# Reading the interface between a minibinder and Plexin-A4

The starting design is a 94-residue minibinder that lays helices 1 and 4 across the strands and loops of an IPT/TIG domain of mouse Plexin-A4.

Target sequence: LTLADLKPNRGPMSGGTQVTITGTNLNAGSNVVVMFGSQPCLFHRRSPSYIICNTTSSEEVLDMKVTVQVDRARIRQDLVFQYV

Starting design: SKIYRFVRSWIRILKYLTKPTKNKIVIKSIKIIIKKLKKYLKTRKKMATTTKKTIINSLKIILKKTKSSKVYIIARPLLTKMKKFLKKIPSHHS

On binder helix 1, R5 meets target S14, and F6 lies along target loop residues S57 to E59. Binder I13 covers target P40 and T56, while binder R12 and Y16 lean on target L42. Y16 also touches target F43 and hydrogen-bonds to its backbone.

On helix 4, binder K70, I73 and I74 gather around target V33, with K70 hydrogen-bonding to target N31. Binder P77 rests against target S38, and binder K81 hydrogen-bonds to target S38 and Q39.

All structures and binding changes here are computed, and none is measured. Each step makes one or two replacements in the baseline, the best binder so far.

## Helix 4 and the target strands

Step 1. How does K81N alter the way the binder recognises the target?

Result: Predicted recognition worsens slightly. Lysine's hydrogen bonds to target S38 and Q39 disappear, and the shorter asparagine only grazes them. New salt bridges from binder K2 and K88 to target E59 may soften the loss.

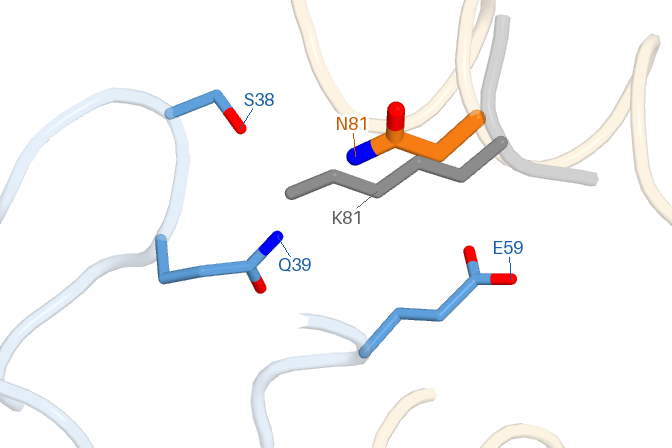
K81N near target S38, Q39 and E59, with the old side chain gray, the new one orange and target residues blue. Each close-up shows one of several predicted models, with close polar atoms joined by dashes; the description keeps to bonds found in a majority of the models.

Step 2. Will P77T with K81Y let the binder engage the target more strongly?

Result: No, far less strongly in the prediction. Both original residues contact target S38, but the variant cannot be placed reliably, so neither replacement can be singled out.

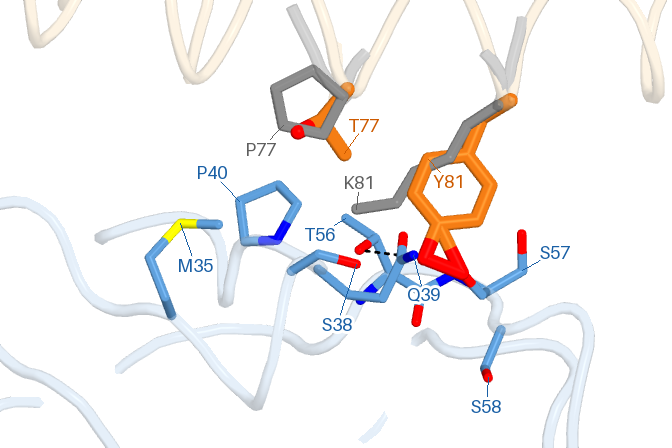
P77T and K81Y near target S38, Q39 and P40, with the old binder laid onto the new pose.

Step 3. Does K70T with I74F leave binding unchanged?

Result: No, predicted binding falls steeply, and no dependable arrangement emerges. Binder I74 normally fits against target V33 and P40, where an aromatic ring may be too bulky, although the lysine that bonds to target N31 is also gone.

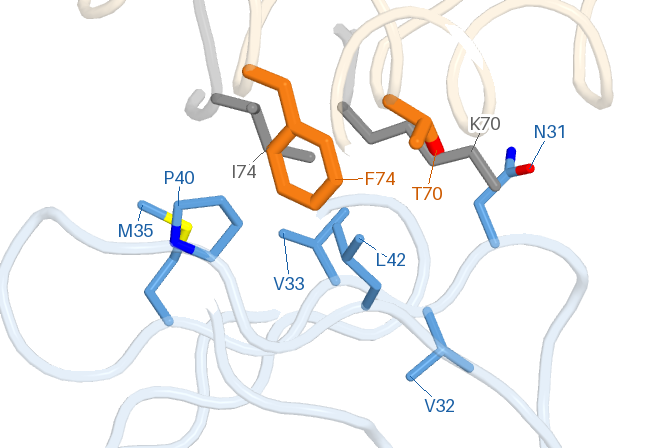
K70T and I74F beside target N31, V33 and P40.

## Helix 2, away from the contact surface

Step 4. True or false: the I27T variant binds less tightly than the baseline.

Result: False; modelled binding is roughly equal. Neither isoleucine nor threonine keeps a contact with the target from this helix 2 position. The starting design remains the baseline.

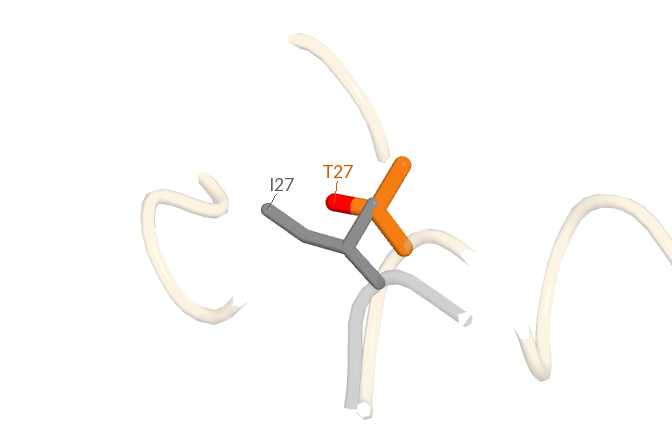
I27T, with no target residue close enough to be drawn.

## The face shared by helices 1 and 4

Step 5. How does R12T with Y16L alter recognition?

Result: Predicted recognition worsens greatly, and the binder's placement becomes uncertain. Both original side chains contact target L42. Leucine also lacks the hydroxyl that lets tyrosine bond to the backbone of target F43, a plausible cost.

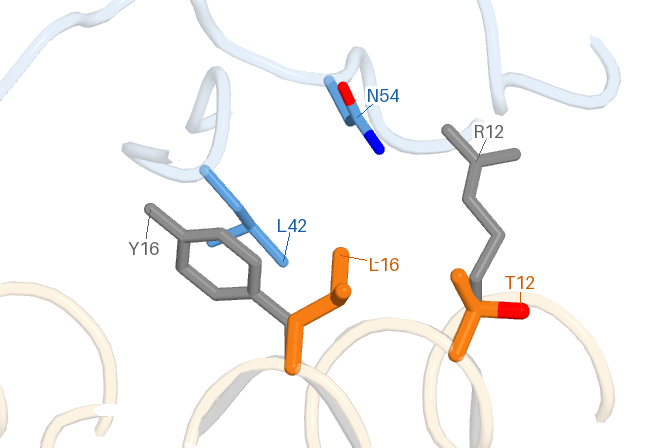
R12T and Y16L near target L42 and N54, with the old binder laid onto the new pose.

Step 6. Will R12T with K81N make the binder engage more strongly?

Result: No, it is expected to engage about as strongly. Both shorter side chains draw back from their partners, while binder K84 and F85 pick up target E59. Since R12T is tolerated here, suspicion in step 5 falls on Y16L.

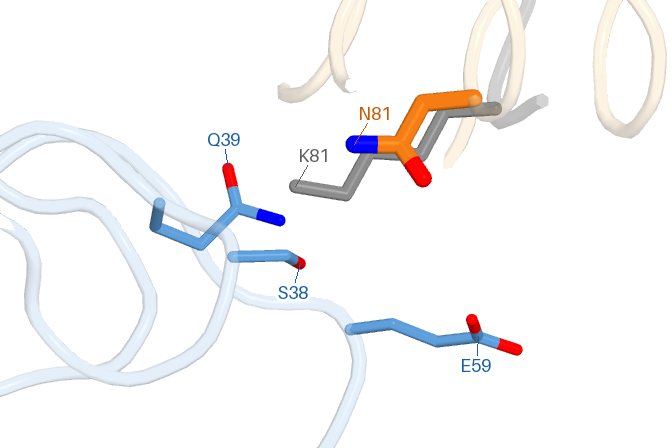
K81N beside target S38, Q39 and E59.

Step 7. Does I73T leave binding unchanged?

Result: Yes, computed binding is essentially unchanged. Isoleucine touches target V33, M35 and Q69; threonine keeps V33 and hydrogen-bonds to Q69. The polar bond may repay the lost hydrophobic contact.

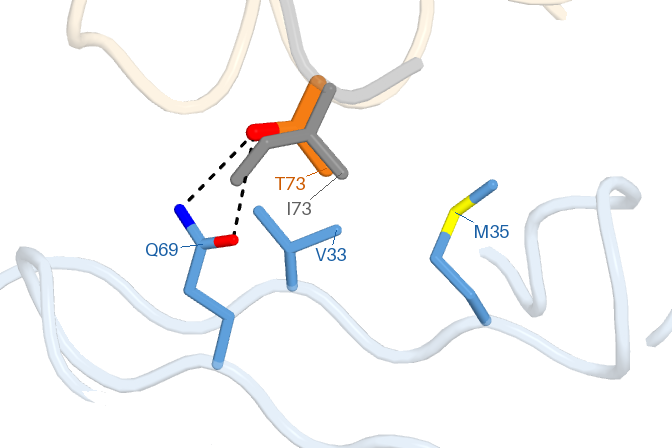
I73T against target V33, M35 and Q69.

Step 8. True or false: the variant with Y16V and K81R binds less tightly than the baseline.

Result: True, it is predicted to bind far less tightly. There is no trustworthy complex to inspect. Removing the tyrosine from target L42 and F43 again accompanies a large loss, though K81R may contribute.

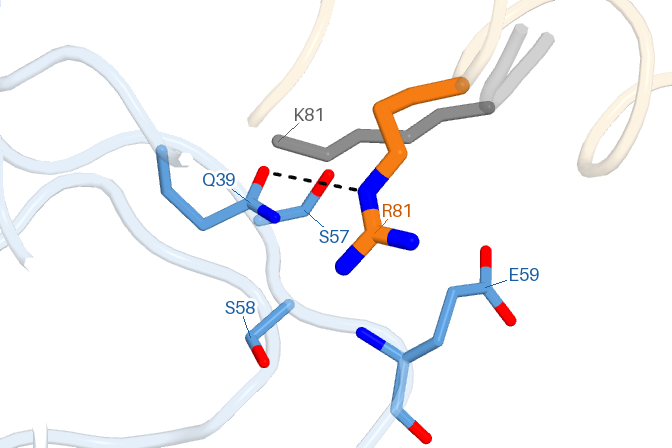
K81R near target Q39, S57 and E59, with the old binder laid onto the new pose.

## Around target Q39 and S57

Step 9. How does S9T with R12K alter recognition?

Result: Predicted recognition is about the same. Binder T9 hydrogen-bonds to target S57, which serine only brushes, but binder K12 loosens the contact with target L42. These shifts may cancel, and the baseline stands.

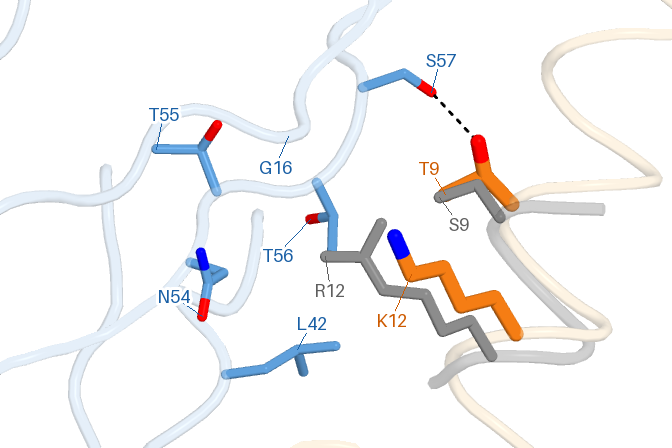
S9T and R12K near target L42, T56 and S57.

Step 10. Will W10K let the binder engage more strongly?

Result: Yes, more strongly in the prediction, and this variant becomes the baseline. Tryptophan has no lasting target contact, whereas lysine skims target Q39 and S57, and binder S9 gains a hydrogen bond to S57. A flexible, charged side chain probably suits this polar patch better than a large ring.

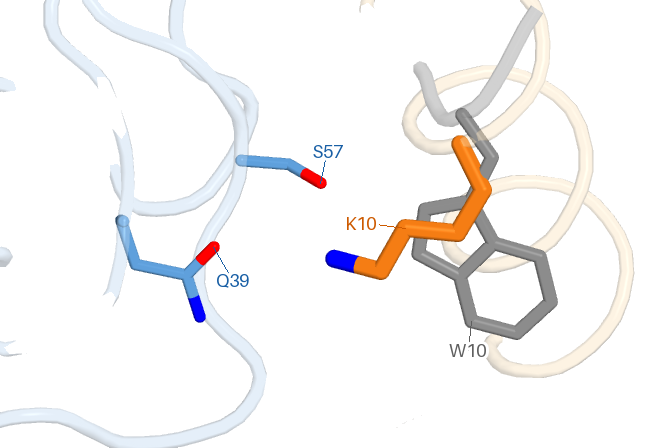
W10K beside target Q39 and S57.

Step 11. With binder K10 in place, does K81N leave binding unchanged?

Result: Yes, modelled binding holds level, and the replacement is not kept. Position 81 loses its hydrogen bond to target S38, but K10 gains one to target Q39, perhaps offsetting the small cost seen in step 1.

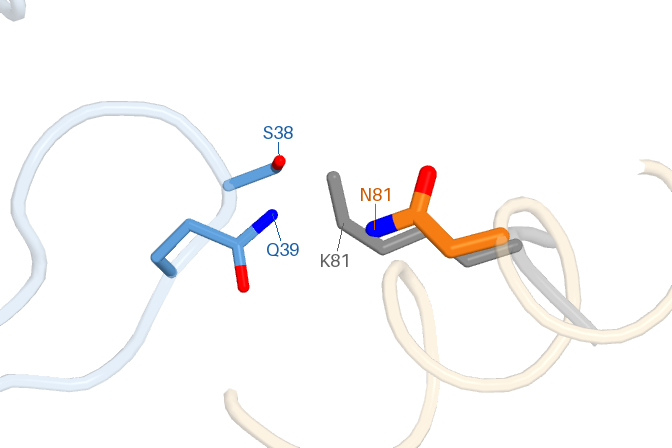
K81N next to target S38 and Q39.

## The patch around target V33 and P40

Step 12. True or false: the I13T variant binds less tightly than the baseline.

Result: True, predicted binding is far weaker, with no reliable placement. Isoleucine covers target P40 and T56, and this baseline seems to depend on hydrophobic contact that the smaller, polar threonine cannot supply.

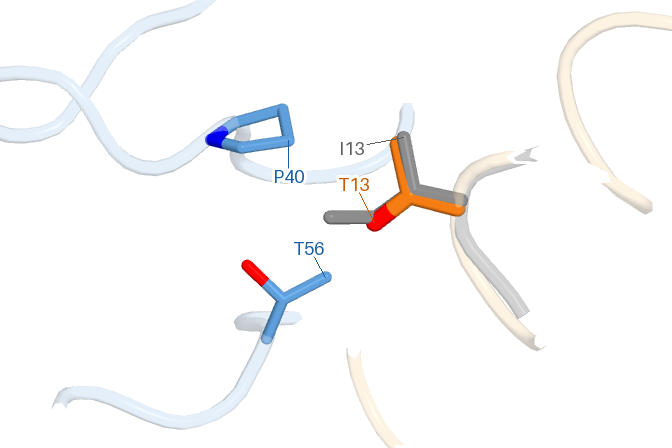
I13T beside target P40 and T56.

Step 13. How does K70T with K81N alter recognition?

Result: Predicted recognition improves slightly, and both replacements enter the baseline. Binder T70 gives up target N31 but keeps V33; binder N81 bonds to target S38, and binder K10 to target Q39. K81N alone is neutral in step 11, suggesting that compact threonine tips the balance and that I74F is the likelier problem in step 3.

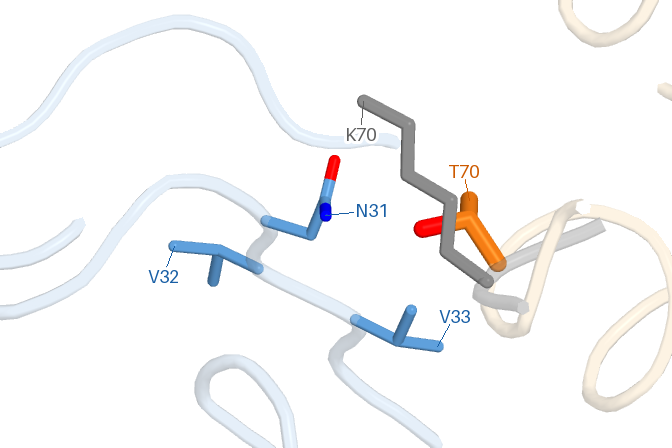
K70T near target N31, V32 and V33.

Step 14. Will R5K with I13T make the binder engage more strongly?

Result: No, about as strongly as the baseline in the model, so neither is kept. Binder K5 preserves the contact with target S14, and binder T13 only grazes target P40, L42 and T56. New contacts from binder K10 to target S57 and binder Y16 to target F43 may explain why threonine is now tolerated.

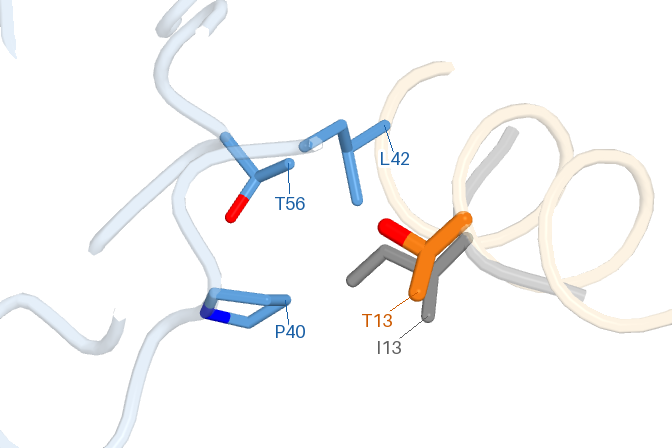
I13T among target P40, L42 and T56.

Step 15. Does K2L with I13T leave binding unchanged?

Result: No, predicted binding rises greatly, and both are carried forward. Binder T13 again makes only faint contact. Binder L2 brushes target S14, where lysine has no steady partner, and binder F6 gains target M13, S14 and S57. Comparison with step 14 suggests that leucine helps seat this end of helix 1, but K2L is not tested alone.

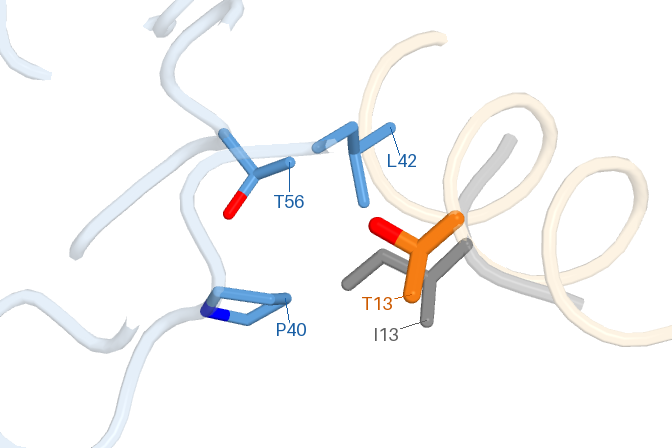
I13T facing target P40, L42 and T56.

Step 16. True or false: the T70F variant binds less tightly than the baseline.

Result: True, far less tightly by prediction. Phenylalanine still touches target V33, but binder I73 loses that residue, and binder F6 leaves target M13 and S14. The ring may nudge the whole binder out of position.

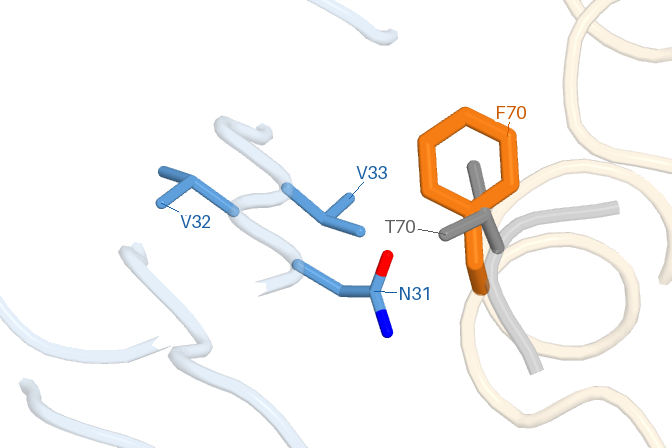
T70F near target N31, V32 and V33.

## The target loops at S14, S38 and E59

Step 17. How does F6I with R12K alter recognition?

Result: Computed recognition is about the same, and the baseline stays. Binder I6 keeps target S57 and E59 but surrenders M13 and S14 to binder L2, which apparently compensates. Binder position 12 makes little contact either way.

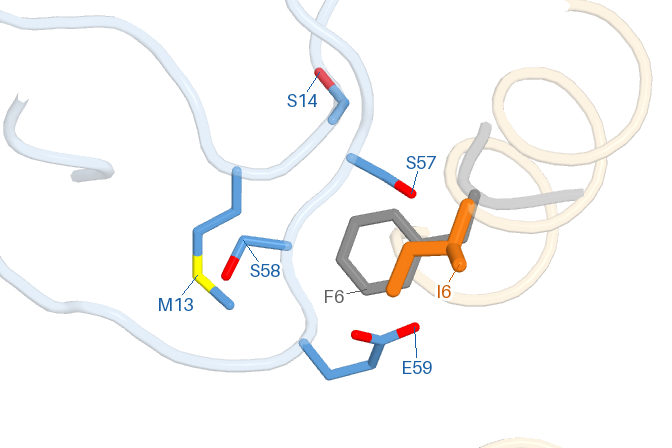
F6I among target M13, S14, S57 and E59.

Step 18. Will P77H let the binder engage more strongly?

Result: No, it is predicted to engage far less strongly. Histidine keeps target S38 and adds M35, yet binder F6 loses target M13, S14 and S57. As in step 16, extra bulk on helix 4 seems to disturb helix 1.

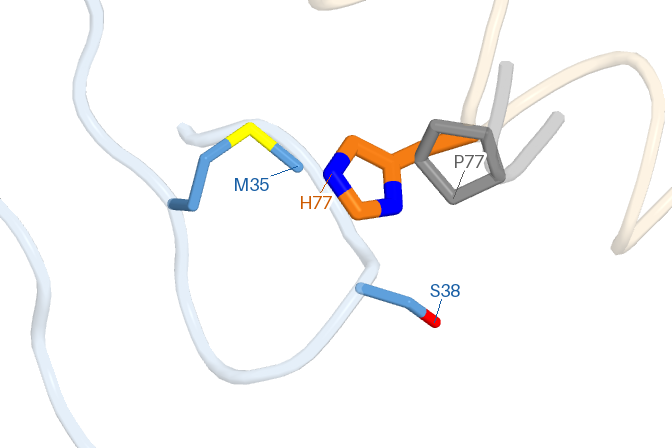
P77H beside target M35 and S38.

Step 19. Does F6I with A75L leave binding unchanged?

Result: No, predicted binding goes down. Binder I6 makes the same contacts as in step 17, which casts suspicion on A75L. Neither alanine nor leucine there holds a target contact, so the contacts do not clearly explain the loss.

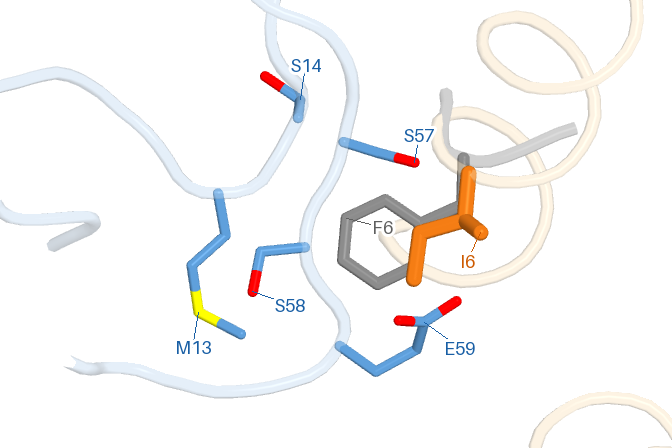
F6I near target M13, S14, S57 and E59.

## The whole interface

The best design is the variant from step 15, carrying K2L, W10K, I13T, K70T and K81N. It is predicted to bind far better than the start, with a confidently modelled interface.

Final design: SLIYRFVRSKIRTLKYLTKPTKNKIVIKSIKIIIKKLKKYLKTRKKMATTTKKTIINSLKIILKKTKSSTVYIIARPLLTNMKKFLKKIPSHHS

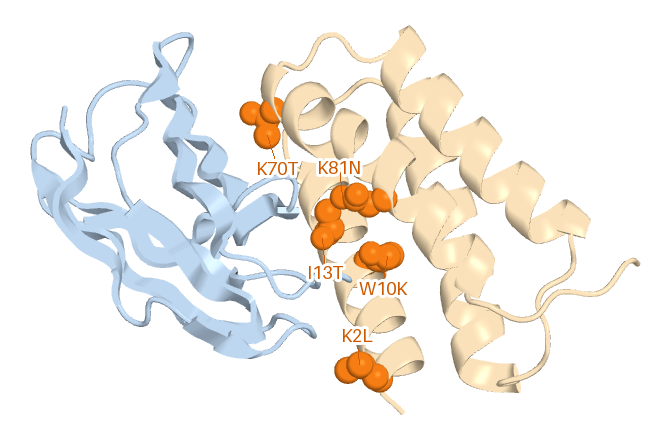
The final complex, with the target pale blue, the binder pale orange and side chains that differ from the start as orange spheres.

So what does this target want? On binder helix 1, the predictions favor hydrophobic residues at 2 and 6 near target M13 and S14, hydrogen-bonding residues at 9 and 10 for target S57, and tyrosine at 16 against target L42 and F43. Binder position 12 is permissive, while threonine at 13 is tolerated only alongside certain other replacements.

On helix 4, they favor compact side chains: binder T70, I73 and I74 around target V33, with binder P77 and a hydrogen-bonding residue at 81 beside target S38. Binder F85 adds contact with target E59. The predictions argue against removing Y16 and against bulky aromatic rings at binder positions 70, 77 and probably 74, even when such a ring gains a contact of its own.